# A minibinder for sigma-70 region 2

The target is sigma-70 region 2 from Asanoa.

Target sequence: MTRTLIHADPARTVMHGNRLHALVTRIAARDRAAFRTLYAFQAMRVWRDAIRLVPPLDARAVTRSTFVEIWHLAGHHLGHEVCETCAWITSVTARHVEARIRAADGEPAREDGHDQHTYCELVTLLGTGRATVRTAPGTFSRVGDLAA

Starting minibinder: MNDSKIFKLLLKIAKAYAKALDKGEKISAEEAFKKLGFSEKEKKVVSEIIDEFFDSGMTDEQKKLFLDFVLEIE

Co-folded model of the target and the binder:
Amino acid sequence: MTRTLIHADPARTVMHGNRLHALVTRIAARDRAAFRTLYAFQAMRVWRDAIRLVPPLDARAVTRSTFVEIWHLAGHHLGHEVCETCAWITSVTARHVEARIRAADGEPAREDGHDQHTYCELVTLLGTGRATVRTAPGTFSRVGDLAA
Amino acid sequence: MNDSKIFKLLLKIAKAYAKALDKGEKISAEEAFKKLGFSEKEKKVVSEIIDEFFDSGMTDEQKKLFLDFVLEIE
Repeated sequence: MTRTLIHADPARTVMHGNRLHALVTRIAARDRAAFRTLYAFQAMRVWRDAIRLVPPLDARAVTRSTFVEIWHLAGHHLGHEVCETCAWITSVTARHVEARIRAADGEPAREDGHDQHTYCELVTLLGTGRATVRTAPGTFSRVGDLAA
Repeated sequence: MNDSKIFKLLLKIAKAYAKALDKGEKISAEEAFKKLGFSEKEKKVVSEIIDEFFDSGMTDEQKKLFLDFVLEIE
């Protein structure tokens, strides 16, 4: 399969990588503003990598799961992984893509509850005023009352 | 300070581009900047993301689905 590739400007690539690493460092300290900025810079690329390989509903799930993982594991990446931040985000995306492809091998039915939970978590992390009001639809209060 | 503004600026551009795609129109990054009245500082901050989006290799359908995804959060 042949794709059109645009060569990155080396200076732009280095500056972009430094920016991503600084953002992930702040995310590890639970800075939601840094998370929103990382999302703004990276969401299209994560989407592009997913939509090339899986159907649109799965690409949405992959994109949500990728950013939720980045939020939770930023500190682990910084302390334990040697790969650059851009490569790490690519690898997280690829793992979620692979999981969706493997799930399609069996019965096509999927639990909506996991995808809804990931959606609600991402919306909360992005901190829009409306996002804090939107909870998972359905039986939220019965199950979500797990006293977390 | 700029972190919150960057996200909001990108949502503004996403809305404009999604409207153009719904009409079957194509706009460039430069047209989006002019339409929304971005300052030079604002353009510099977001231009890398916008240029990459336009040069992403995605089809118009795939771009539209991405914009729908992003805009559901706003």

All structures and outcomes described here are computed predictions, and none has been checked by experiment.

## F66L + I73A

This variant ranks worse than the starting design, which remains the template. In binder helix 4, Phe66 lies against the target's Ala43, Met44 and Trp47, and the smaller leucine no longer reaches Ala43. Alanine at 73 keeps a backbone hydrogen bond to target Thr128 but gives up isoleucine's contacts with Leu122, Val123 and Leu126. Both substitutions remove nonpolar surface, so either could account for the loss.

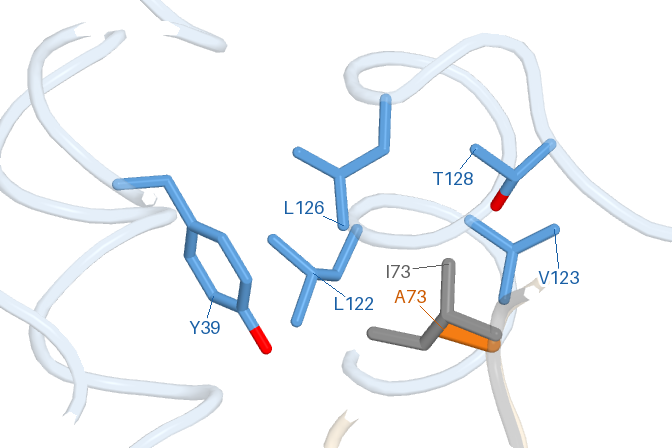
I73A near target Leu122, Val123, Leu126 and Thr128, with the old side chain gray, the new one orange and the target's residues blue. The close-ups each come from a single predicted structure, whose polar contacts are dashed; a bond that most other predictions lack is treated as absent in the text.

## L10P + E74D

The rank is essentially unchanged, and the template stays. In binder helix 1, proline keeps Leu10's contact with target Ala40 and adds Phe41. Nearby, the binder's Ile6 and Val45 also meet Phe41, while its Phe7 trades target Tyr39 for Thr37. Proline usually strains a helix, and the new contacts may offset that cost. At the binder's C-terminus, Glu74 only grazes the target, so aspartate has little to lose.

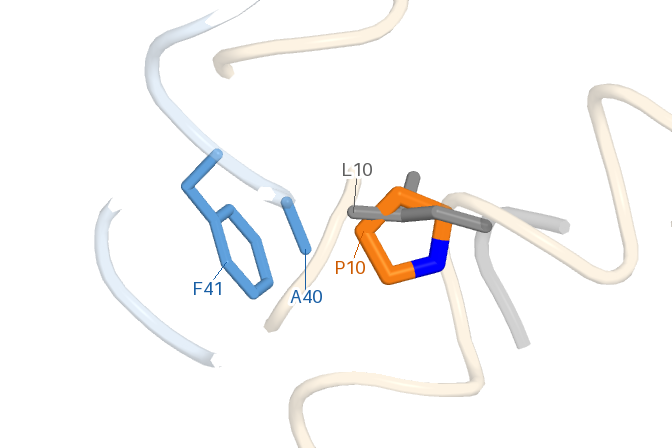
L10P beside target Ala40 and Phe41.

## L10I + D51E

These conservative substitutions make no appreciable difference and are not kept. Isoleucine rests on target Ala40 just as leucine does, and neither acid at position 51, in binder helix 3, holds a lasting contact.

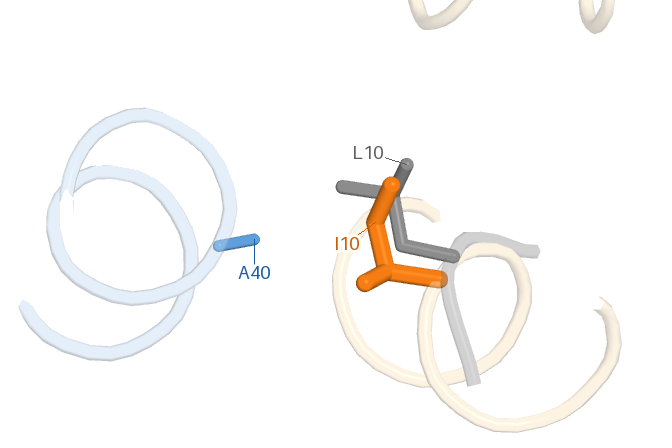
L10I next to target Ala40.

## E52L + F66I

A large predicted loss follows, and the pair is discarded. The variant cannot be placed reliably on the target, so only the template's contacts offer clues. There, binder Glu52 forms salt bridges with target Arg45 and Arg48, which leucine cannot make. Isoleucine at 66, shorter and β-branched, probably fits the target's Met44 and Trp47 less well than a flat ring. The two effects cannot be separated.

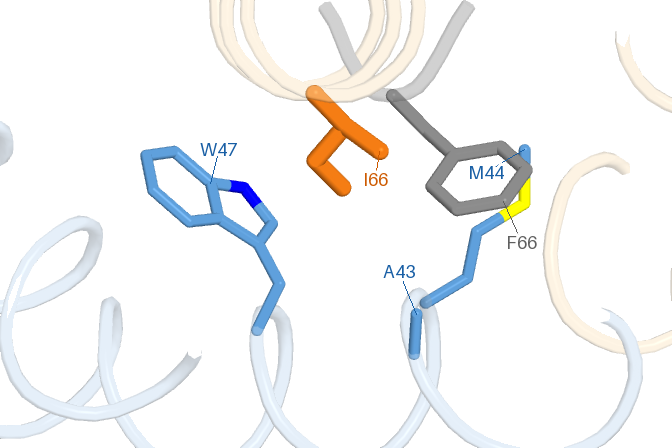
F66I with target Ala43, Met44 and Trp47.

## L10F + E74Q

The modelled interaction gets stronger, and this variant becomes the template. Where Leu10 meets only target Ala40, phenylalanine also reaches Tyr39. The binder's Ile6 gains target Thr37 and its Ile49 gains Ala40, although its Ile73 loses Leu126. Gln74 makes no persistent contact. Fuller nonpolar packing around the new ring is a plausible cause, but removing the charge at 74 may also contribute.

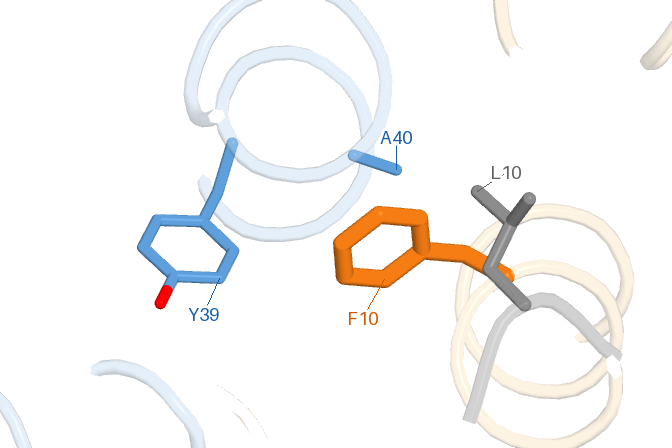
L10F against target Tyr39 and Ala40.

## D55E + F69E + E72S

This combination ranks level with the template and is set aside. Binder Phe69 spans the target's Trp47, Arg60, Thr63 and Arg64. Glutamate lets go of Trp47 and Thr63 but forms salt bridges with both arginines, while serine at 72 surrenders the bridge that Glu72 makes to Arg60. Position 55 stays clear of the target. Charge pairing at 69 appears to compensate for what is given up.

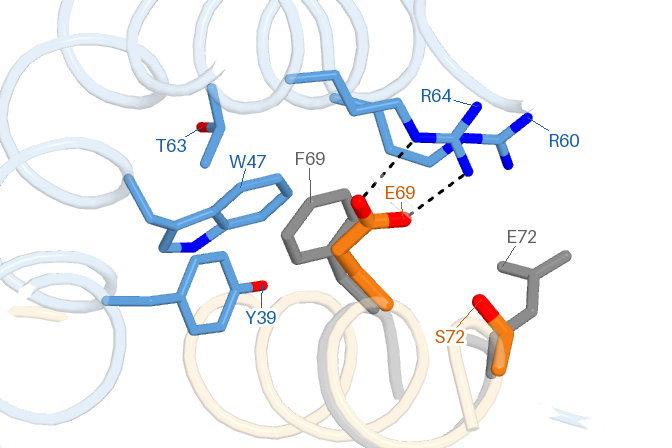
F69E and E72S near target Trp47, Arg60, Thr63 and Arg64.

## I6F + L65F

The variant is predicted to bind more weakly, so the template stands. In helix 1, Phe6 adds target Ala40 to isoleucine's contacts with Thr37 and Phe41, but binder Asp3 loses its backbone hydrogen bond and packing with Thr37. In helix 4, Phe65 meets the same target residues as leucine, Trp47 and Pro56. The ring at 6 may displace the start of helix 1, though a cost at 65 cannot be excluded.

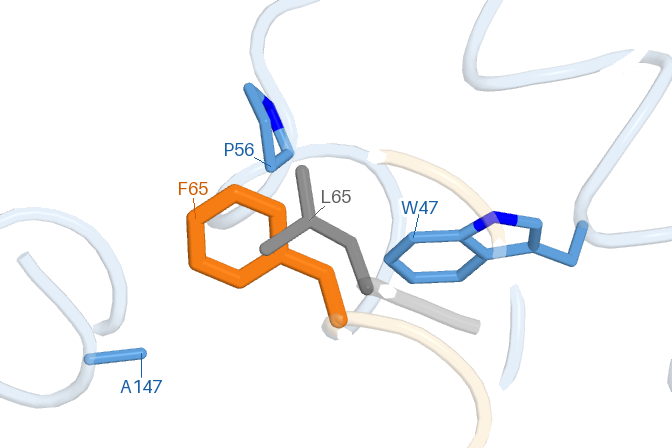
L65F beside target Trp47 and Pro56.

## V45I + I73F

Neither a gain nor a loss emerges, and the template is retained. Position 45, in binder helix 3, only brushes target Phe41 with either side chain. Phe73 keeps isoleucine's contacts with target Leu122 and Val123 and extends to Tyr119 and Leu126. The contacts do not explain why this wider coverage brings no benefit.

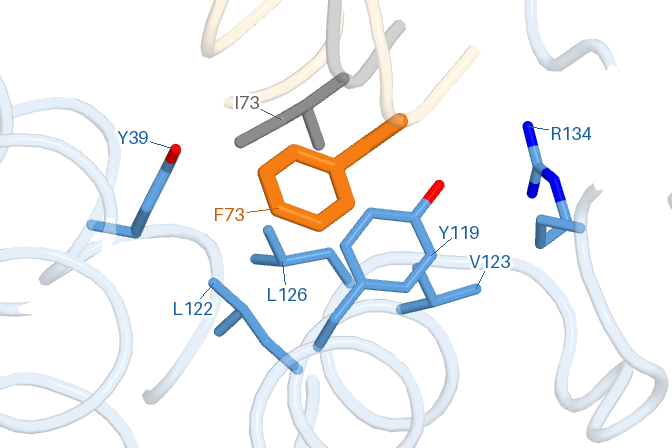
I73F among target Tyr119, Leu122, Val123 and Leu126.

## I6N + L65R

By the score, this pair is inferior, and it is dropped. Asparagine at 6 still touches target Thr37 but loses isoleucine's contact with Phe41. Arg65 stays against target Trp47 and Pro56, yet brings positive charge to an arginine-rich face. In helix 3, binder Ile49 and Glu52 also lose target Ala40 and Met44, respectively. Reduced nonpolar packing and charge repulsion are both possible causes.

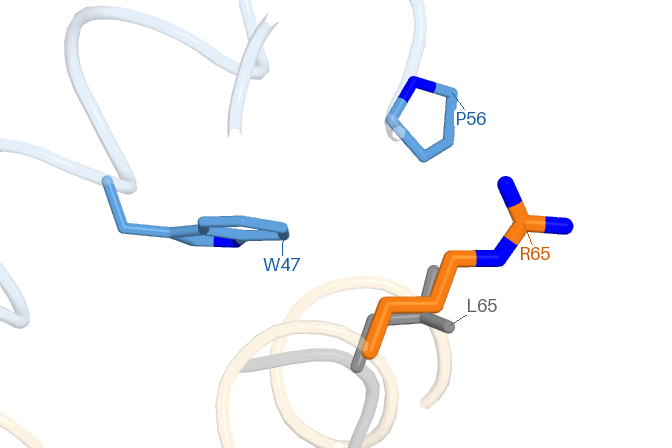
L65R beside target Trp47 and Pro56.

## D3L + D51L + D55L

The ranking holds steady, and the leucines are not adopted. Binder Asp3 forms a salt bridge with target Arg26 and a side-chain hydrogen bond to Thr37. Leucine forfeits both, but keeps the backbone bond to Thr37 and adds packing with target Leu23 and Ala34. Leu51 loses the bridge that Asp51 makes to target Arg12 in this template, and position 55 remains unengaged. Nonpolar contact seems to make up for the lost polar bonds.

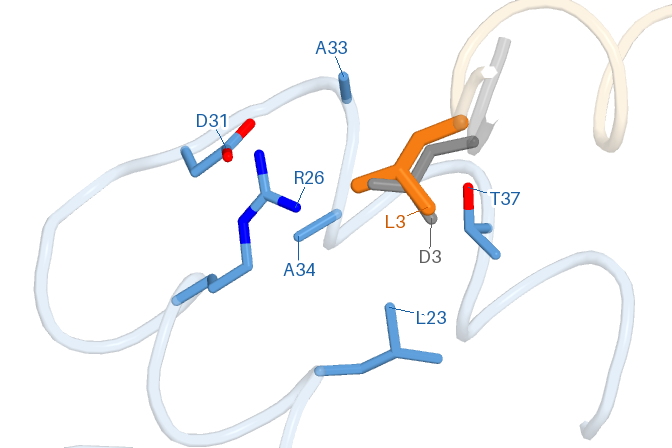
D3L near target Leu23, Arg26, Ala33, Ala34 and Thr37.

## F69L + Q74F

The predicted interaction is about as strong as before, leaving the template in place. Leu69 reaches the same target residues as phenylalanine: Trp47, Arg60, Thr63 and Arg64. Phe74, unlike glutamine, settles against target Leu126 and Thr128, and binder Glu72 gains a salt bridge to Arg64. These additions may be cancelled by losses elsewhere, including binder Asp3's backbone bond to target Thr37.

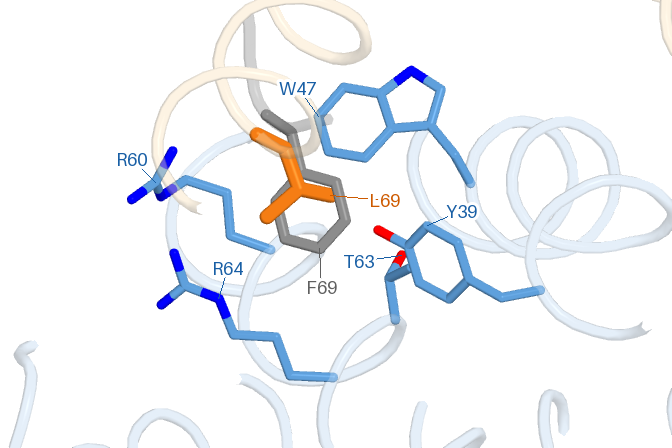
F69L with target Trp47, Arg60, Thr63 and Arg64.

## V45L + E52D + F69L

This variant is predicted to bind more tightly and takes over as the template. Leu45, like valine, only skims target Phe41. The shorter Asp52 keeps the salt bridge to target Arg45 but loses Arg48 and Met44. Leu69 preserves phenylalanine's contacts, and binder Glu72 again gains a bridge to target Arg64, while binder Ile73 exchanges target Leu122 for Leu126 and Thr128.

Helix 4 may be better seated. However, F69L brings no gain when paired with Q74F, and no single substitution can be credited.

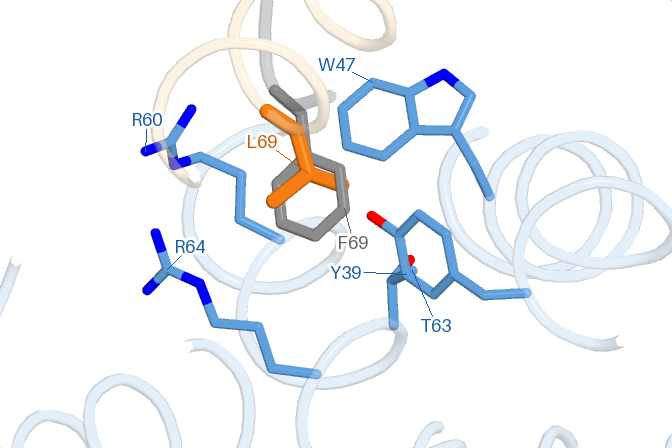
F69L amid target Tyr39, Trp47, Arg60, Thr63 and Arg64.

## K12Q + L65Q

The variant ranks alongside the template and does not replace it. Position 12, in binder helix 1, has no regular partner on the target before or after. Gln65 keeps leucine's contacts with target Trp47 and Pro56, suggesting that an uncharged polar side chain of similar size can serve here.

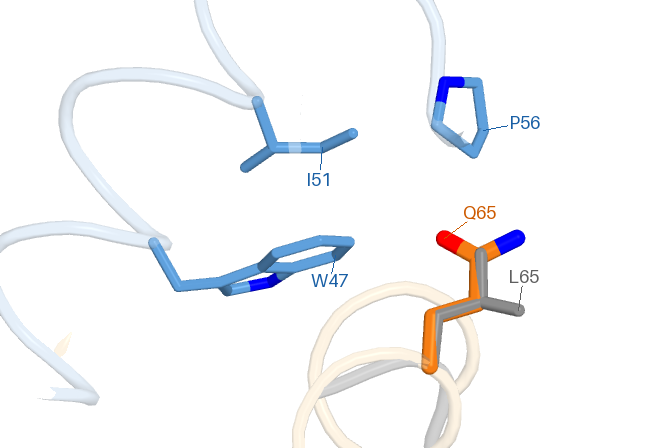
L65Q near target Trp47, Ile51 and Pro56.

## K12Q + K35I + L65Q

Again the rank hardly moves, and the template is kept. The only difference from the preceding variant is at 35, in binder helix 2, where neither lysine nor isoleucine engages the target. Gln12 remains uninvolved, and Gln65 still lies against target Trp47 and Pro56.

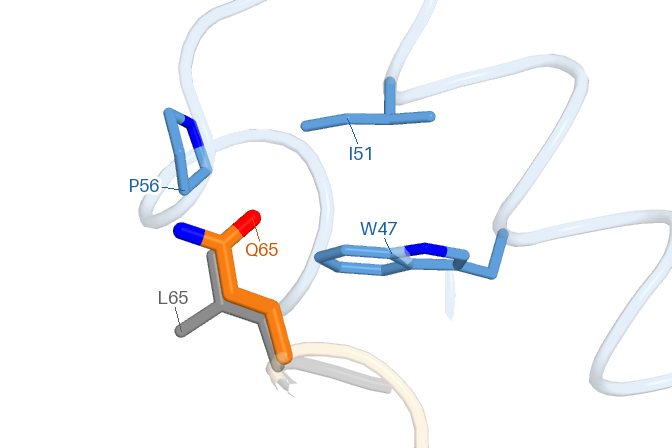
L65Q with target Trp47, Ile51 and Pro56, in the variant carrying K35I.

## F7M + F66I

The pair ranks far worse and is rejected, with no dependable bound arrangement to inspect. In the template, binder Phe7 lies against target Arg36 and Leu126, and Phe66 covers Ala43, Met44 and Trp47. Both rings are removed at once. F66I is common to this collapse and the one with E52L, which makes it the main suspect, although it is never tested alone.

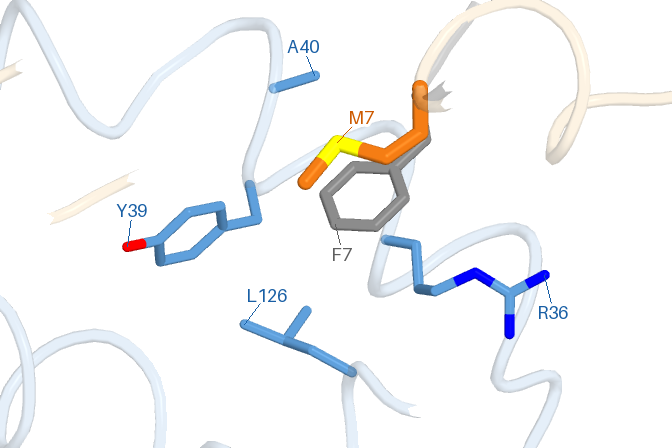
F7M near target Arg36, Tyr39, Ala40 and Leu126.

## M58S + Q74H

The modelled interaction gets much weaker, and the template is unchanged. Met58, in the loop between binder helices 3 and 4, lies across target Met44, Trp47 and Arg48, whereas serine scarcely reaches Arg48. Binder Ser56 and Leu69 also lose target Met44 and Trp47, respectively. His74 improves on glutamine's faint contact, adding a hydrogen bond to the backbone of target Leu126. Since other replacements at 74 are tolerated, the missing methionine is the likelier cause.

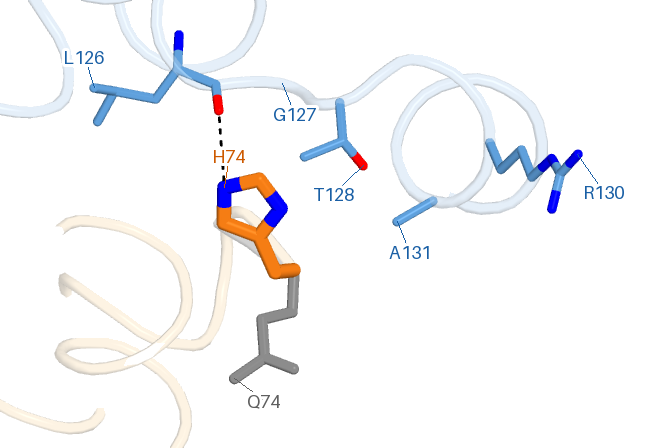
Q74H beside target Leu126, Gly127 and Thr128.

## The resulting design

The best design carries L10F + V45L + E52D + F69L + E74Q. It ranks far better than the start, and its interface is predicted with confidence.

Final sequence: MNDSKIFKLFLKIAKAYAKALDKGEKISAEEAFKKLGFSEKEKKLVSEIIDDFFDSGMTDEQKKLFLDLVLEIQ

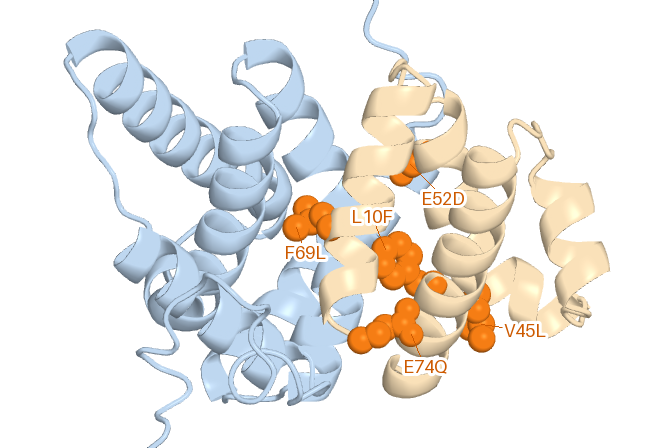
The whole final complex, with the target pale blue, the binder pale orange and the side chains that differ from the start as orange spheres.

## What this target wants

The predictions favor large nonpolar side chains over the target's Met44 and Trp47, supplied by binder Met58 and Phe66. Every variant that shrinks either ranks worse, though always with a second substitution present. Around target Arg36 to Phe41, the favored set is binder Ile6, Phe7, Phe10 and Ile49. Position 73 suits a sizeable hydrophobic residue facing target Val123 and Leu126.

Acids complement the surrounding arginines: binder Asp3 pairs with target Arg26, Glu48 with Arg19, Asp52 with Arg45, and Glu72 with Arg60 and Arg64. Some of this is negotiable. In the combinations tried, position 3 accepts leucine, and 69 accepts phenylalanine, leucine or glutamate. Position 65 takes leucine or glutamine, while 12, 35 and 55 seem to matter little.

The changes to avoid, as far as combined substitutions can show, are isoleucine at 66 and serine at 58 above all. Caution also applies to removing the acid at 52 or the ring at 7, trimming 73 to alanine, and placing phenylalanine or asparagine at 6, or phenylalanine or arginine at 65.